Interviewer: The target is the DCD domain of soybean NRP-A: ETIGGYIFVCNNDTMAENLQRQLFGLPPRYRDSVRTITPGLPIFLYNYSTHQLHGIFEAASFGGSNIDPTAWEDKKCPGESRFPAQVQVITRKVCEPLEEDSFRPILHHYDGPKFRLELSVPEALSLLDIFAN

The starting nanobody is: EVQLVESGGGVVQPGRSLRLSCAASGFTIREYDMHWVRQAPGKGLEWIGNILSDGMTEYNPSLKSLVTISRDDSTNTLYLQMNSLRAEDTAIYYCARSFFFDDDLDYWGKGTLVTVSS

Predicted structure:
């Protein structure tokens, strides 16, 4: 199954570490969908604290499990990351972050504030268009 | 490192109100989604509700009219206000943390017992 892009999530506590490591991570339940990420795929970073979407990144690796198991290491399970669904990233283009009102209509929403992190091709292209402006 | 400590439990009469506290340390409570969950004797876990990073709350529909979740960012403390307590509200009450978009609760407190009896 081909995906068009992927949104990873951080907060104010974790954003700098994501960027410094050039490694994005999600909890275990995302591992199957993150494994569909291939190099070159558009990647975005949503900051839950600010409600801003950061981009444009791209996958520098295949998505995988525990690419760096020491990143966000689980104290209860040494050698295992708390966010094992991972991908290495590079910056494709430094853009101004998007405010939620501008990108919200593009995404597939669930109940409440949640939205699907795996992007269809049309959704990813629409996000890229917004960032270009 | 990460710790969640509940307090405010005890024996309370039916019809009364009670406020539980959850002191968080090792992380900034506002940056995460925080939850209350309870377990009555001999029963499974029952989700009560949450407060999201942005302050929005969601509640178990069966409890929505009886509970209110709030937090104080300056003291890094989560609260559960419970009103019109009934015997079936007797349970161990836990606070717990999750990351955005994650249904898994990664850190739990030890719980505080609330007993509703005359």
């Amino acid at each position: 199954e081909t995906i068009g892009g992927y949104i990873f999530v951080c907060n104010n506590d974790t954003m700098a570490e994501n960027l410094q490591r050039q490694l994005f991570g999600l909890p275990p339940r995302y591992r199957d969908s993150v494994r569909t990420i291939t190099p070159g795929l558009p990647i975005f970073l949503y900051n839950y604290s600010t409600h801003q979407l950061h981009g444009i990144f791209e996958a520098a690796s295949f998505g995988g499990s525990n690419i760096d198991p020491t990143a966000w290491e689980d104290k209860k399970c040494p050698g295992e990351s708390r966010f094992p669904a991972q991908v290495q990233v590079i910056t494709r283009k430094v853009c101004e972050p998007l405010e939620e009102d501008s990108f919200r209509p593009i995404l597939h929403h669930y109940d409440g504030p949640k939205f699907r992190l795996e992007l269809s091709v049309p959704e990813a292209l629409s996000l890229l268009d917004i960032f270009a402006n | 490192e990460v710790q969640l400590v509940e307090s405010g439990g005890g024996v309370v009469q039916p019809g009364r109100s009670l406020r539980l506290s959850c002191a968080a340390s090792g992380f900034t409570i506002r940056e995460y989604d925080m939850h209350w969950v309870r377990q009555a004797p001999g029963k499974g876990l029952e989700w009560i509700g949450n407060i999201l990073s942005d302050g929005m709350t969601e509640y178990n529909p069966s409890l929505k009219s009886l509970v209110t979740i709030s937090r104080d960012d300056s003291t890094n403390t989560l609260y559960l206000q419970m009103n019109s307590l009934r015997a079936e509200d007797t349970a161990i009450y836990y606070c717990a943390r999750s990351f955005f978009f994650d249904d898994d609760l990664d850190y739990w407190g030890k719980g505080t017992l609330v007993t509703v009896s005359s």

How does it sit?

Designer: Numbering each chain sequentially, the binder's CDR3 sets F99, F100 and F101 around target V9. CDR1 meets target N11, Y48 and S49, while CDR2 lies against Y48, H51 and P113. These structures and all binding changes come from a computational model, not from measurement.

Interviewer: What does F100P do in CDR3?

Designer: Predicted affinity increases greatly, and this becomes the working design. Phenylalanine touches target V9, Y48 and P113, whereas proline keeps only Y48. Binder F101 now reaches target Y46, and binder D33 replaces D103 in a salt bridge with target K114. Proline may hold the loop in a shape that suits its neighbors.

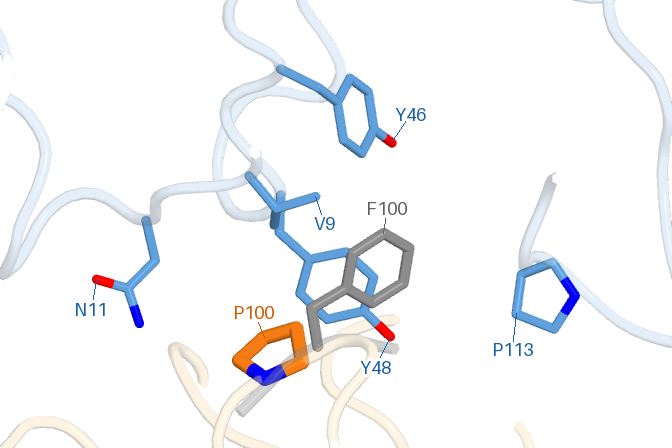
F100P is shown with the old side chain gray, the new one orange, and target V9, Y48 and P113 blue. Here and below, any dashes link polar atoms that lie close in one sampled model; a bond that most other predictions lack is treated as absent in the text.

Interviewer: And D102E, along the same loop?

Designer: It is a far poorer predicted binder. Glutamate still meets target P27, adding a salt bridge to R29 and a backbone hydrogen bond to K114. But binder D33 loses its bridge to target K114, and binder Y32 loses its hold on target D13. Those CDR1 losses may outweigh the gains.

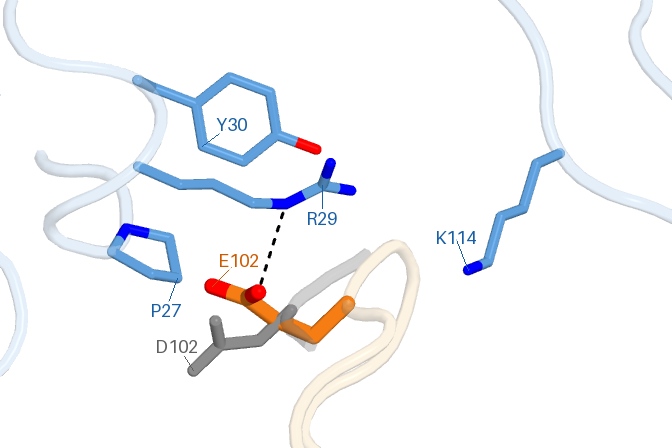
D102E is shown with target P27, R29 and K114.

Interviewer: What about Y32M in CDR1?

Designer: That is computed to be strongly unfavorable. Tyrosine rests against target D13 and hydrogen-bonds to it. Methionine lacks the ring and hydroxyl, a plausible cause, though its complex is too uncertain to describe.

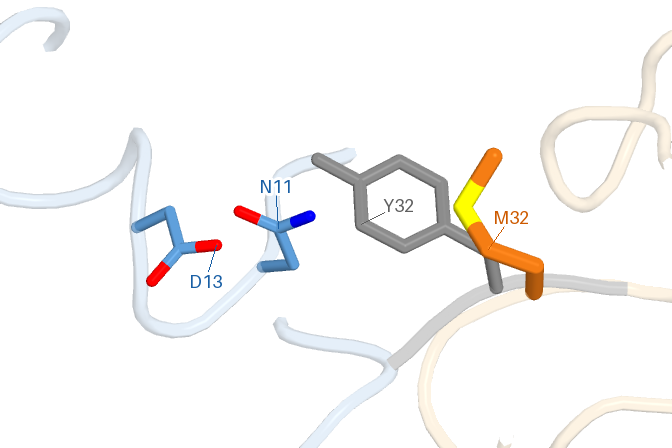
Y32M appears beside target N11 and D13.

Interviewer: How does M56V+E58K+F101Y fare?

Designer: Predicted affinity is about level, so the working design stays. In CDR2, valine keeps methionine's contact with target P113, and lysine grazes target D111 where glutamate has no steady partner. Tyrosine adds a hydrogen bond to the backbone of target F115 but loses packing against Y46 and F115.

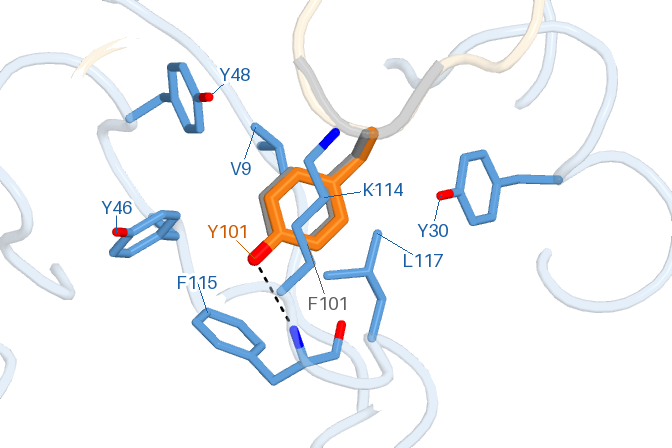
F101Y is shown among target V9, Y46, Y48 and F115.

Interviewer: What happens with F99V in CDR3?

Designer: It is predicted to destabilize the complex severely. Phenylalanine spans target V9, C10, P27 and F83. Valine is probably too short to cover that hydrophobic patch, and the binder cannot be placed reliably.

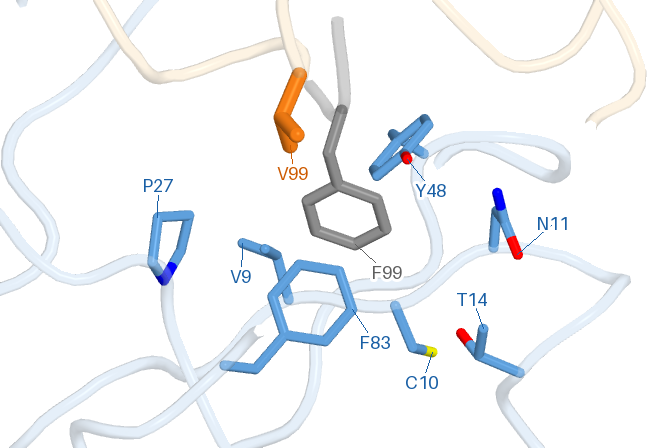
F99V is drawn with target V9, C10, P27 and F83.

Interviewer: And Y32R+R97E+F99V together?

Designer: The design is far inferior by the score, with no trustworthy geometry. Glutamate could in principle relieve repulsion between binder R97 and target R82, but the aromatic contacts at binder positions 32 and 99 go too. The charge reversal cannot be judged separately.

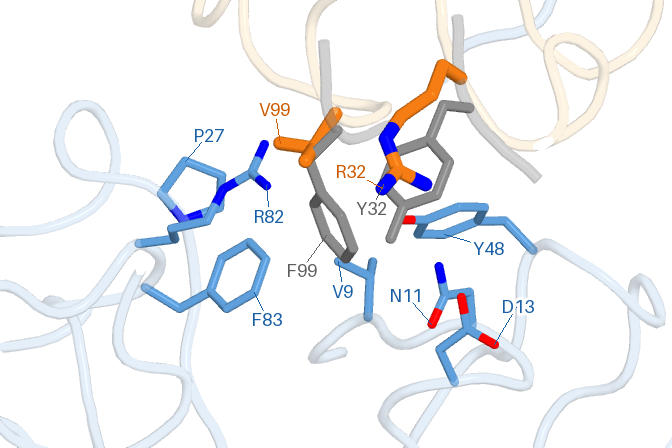
F99V and Y32R are shown with target V9, D13, P27 and F83.

Interviewer: What does Y32N give?

Designer: Predicted affinity decreases sharply, and the binding arrangement becomes uncertain. Asparagine can hydrogen-bond but may not reach target D13 as tyrosine does. Taken with methionine, this suggests that neither polarity nor hydrophobic bulk alone is enough.

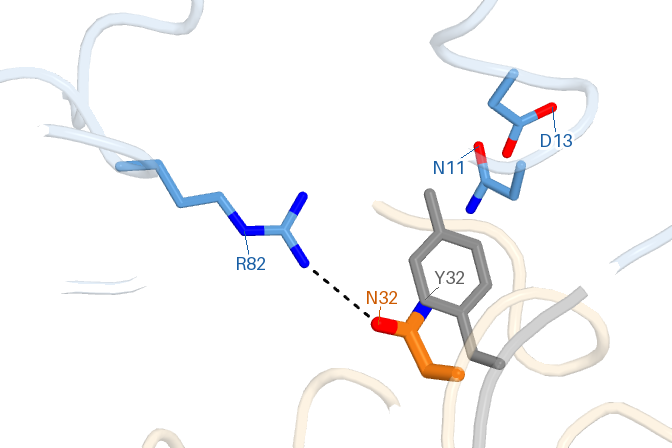
Y32N appears with target N11, D13 and R82.

Interviewer: How about E31D+M56V+F101Y?

Designer: It is a better predicted binder and becomes the working design. In CDR1, aspartate keeps hydrogen bonds to target N11 and S49, though it loses N12 and sits near the like-charged D13. Valine stays against target P113. Tyrosine preserves phenylalanine's contacts and adds the bond to target F115's backbone. No single swap can take the credit.

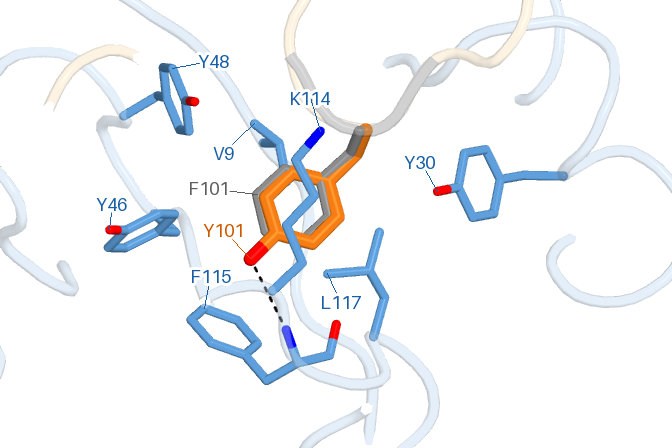
F101Y is drawn with target Y30, Y46, K114, F115 and L117.

Interviewer: What follows from F99A?

Designer: The swap is computed to be highly unfavorable, leaving no dependable model of the complex. The ring here touches target V9, C10, N11, P27 and F83. Alanine, like valine, presumably leaves much of that surface uncovered.

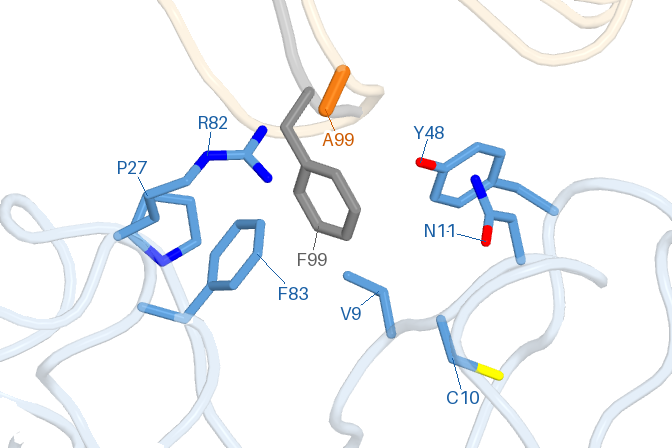
F99A is shown with target V9, C10, N11, P27 and F83.

Interviewer: And D31H, back in CDR1?

Designer: That makes a much poorer predicted binder. The bulkier histidine may not fit where aspartate bonds to target N11 and S49, but its placement is too doubtful to confirm that.

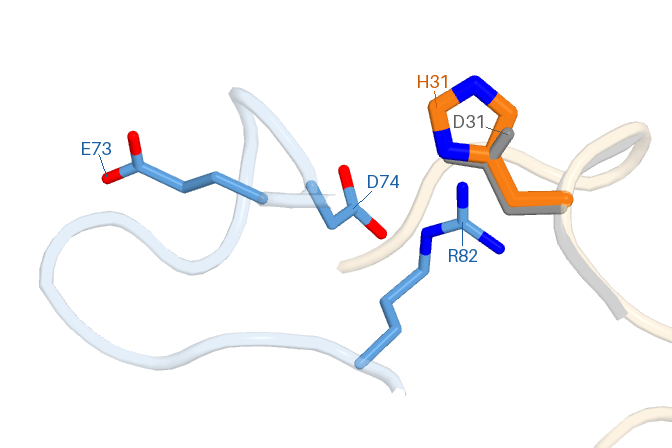
D31H is shown with the old binder laid onto the new pose, near target E73, D74 and R82.

Interviewer: What does the reversal Y101F do?

Designer: Predicted affinity hardly moves, and tyrosine stays. Phenylalanine keeps the packing and loses the bond to target F115, while binder D102 and D104 gain salt bridges to target R29. The hydroxyl seems dispensable, which points to E31D, M56V or both for the earlier gain.

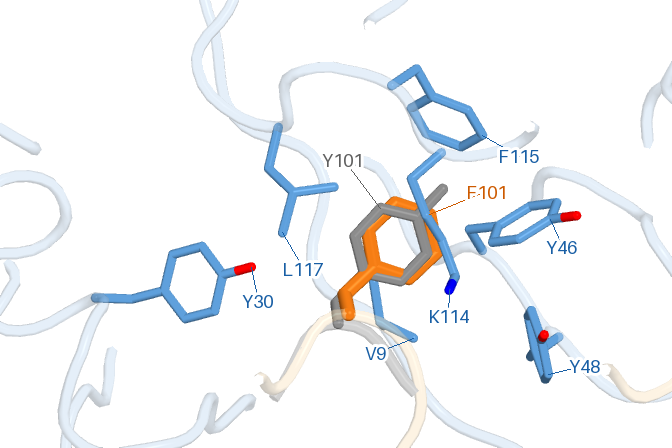
Y101F appears among target V9, Y46, Y48 and F115.

Interviewer: How does D54N+V56R+E58K fare in CDR2?

Designer: It is roughly equal by the score and is not kept. Binder position 54 still skims target H51, arginine takes valine's place against target P113, and position 58 trades a glancing contact with target G112 for one with D111. This edge appears tolerant of the combined change in charge.

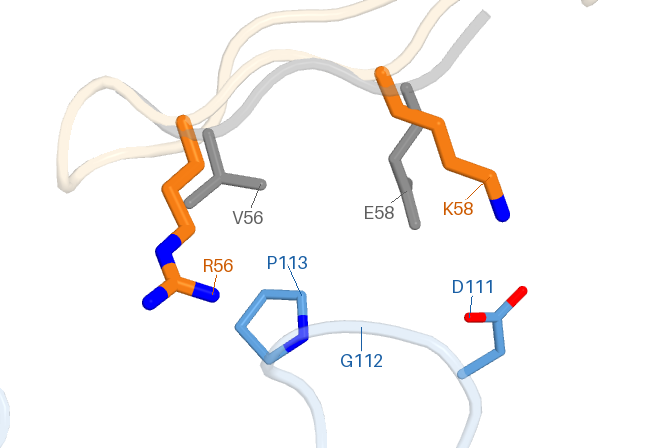
V56R and E58K are drawn with target D111, G112 and P113.

Interviewer: What about D104A in CDR3?

Designer: Predicted affinity increases slightly, so it joins the working design. Neither side chain has a lasting target contact. Binder R30 and S53 gain hydrogen bonds to the backbone of target S49 and Y48 respectively, but nothing at the swapped position explains the gain.

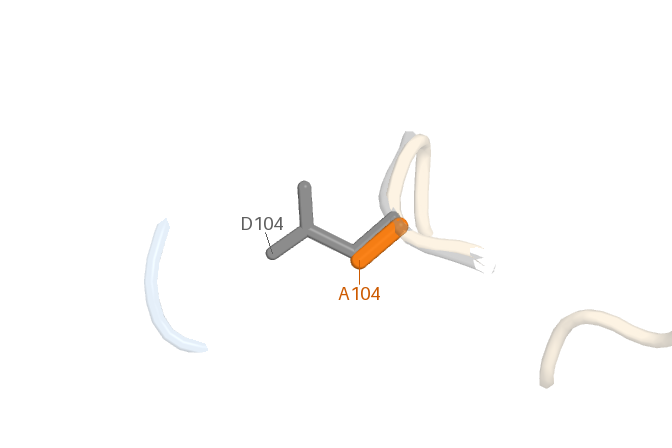
D104A is shown with no target residue close enough to draw.

Interviewer: And L52D in CDR2?

Designer: It is predicted to destabilize the complex. Leucine lies against target P113 and K114, whereas aspartate only brushes Y48 and P113. Binder S53 also loses its bond to target Y48's backbone. New polar contacts elsewhere, with target H51 and R82, apparently cannot make up for the lost packing.

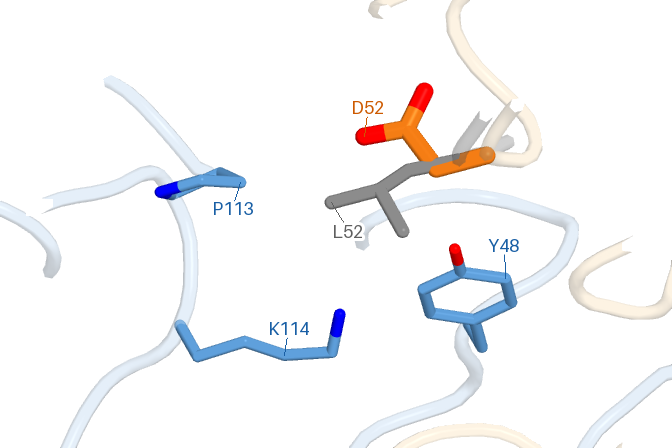
L52D appears beside target Y48, P113 and K114.

Interviewer: What does Y101L do?

Designer: It is markedly inferior by the score, a large drop. Leucine still touches target V9, Y48 and L117 but gives up Y46, K114 and F115, and its backbone hydrogen bond shifts from target Y30 to R29. Since phenylalanine and tyrosine fare alike, the broad aromatic ring is probably what matters.

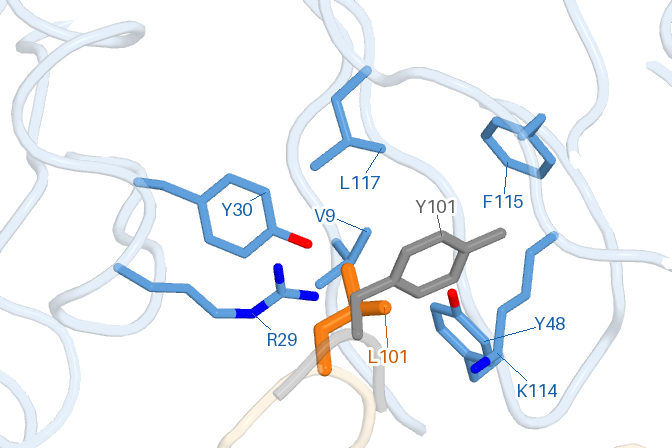
Y101L is shown with target V9, R29, Y30, K114 and F115.

Interviewer: Which design is best overall?

Designer: The one carrying E31D+M56V+F100P+F101Y+D104A, a far better predicted binder than the start, with a confidently modelled interface: EVQLVESGGGVVQPGRSLRLSCAASGFTIRDYDMHWVRQAPGKGLEWIGNILSDGVTEYNPSLKSLVTISRDDSTNTLYLQMNSLRAEDTAIYYCARSFPYDDALDYWGKGTLVTVSS

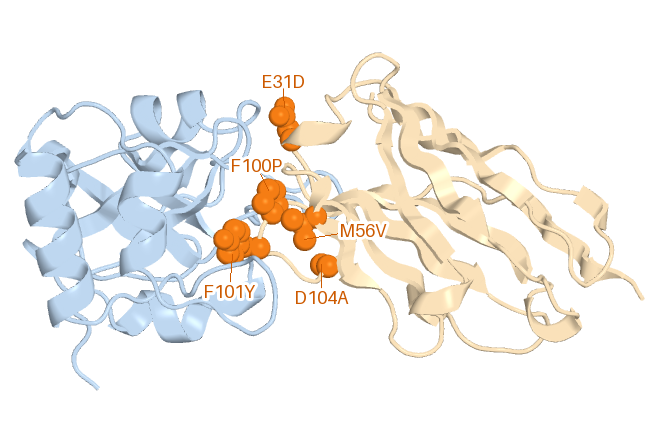
The final complex shows the target pale blue, the binder pale orange, and side chains that differ from the start as orange spheres.

Interviewer: So what does this target want from a binder?

Designer: The predictions favor aromatic rings flanking a proline in CDR3: F99 over target V9, C10, P27 and F83, then P100, then tyrosine or phenylalanine at 101 against target Y46, F115 and L117. In CDR1 they favor an acidic residue at 31 by target N11 and S49, and tyrosine at 32 by target D13. In CDR2 they prefer hydrophobic leucine at 52 against target P113, while binder positions 54, 56 and 58 look more forgiving. They disfavor removing the rings at binder 32, 99 or 101, putting histidine at 31 or aspartate at 52, and lengthening D102 to glutamate, even though that adds a salt bridge.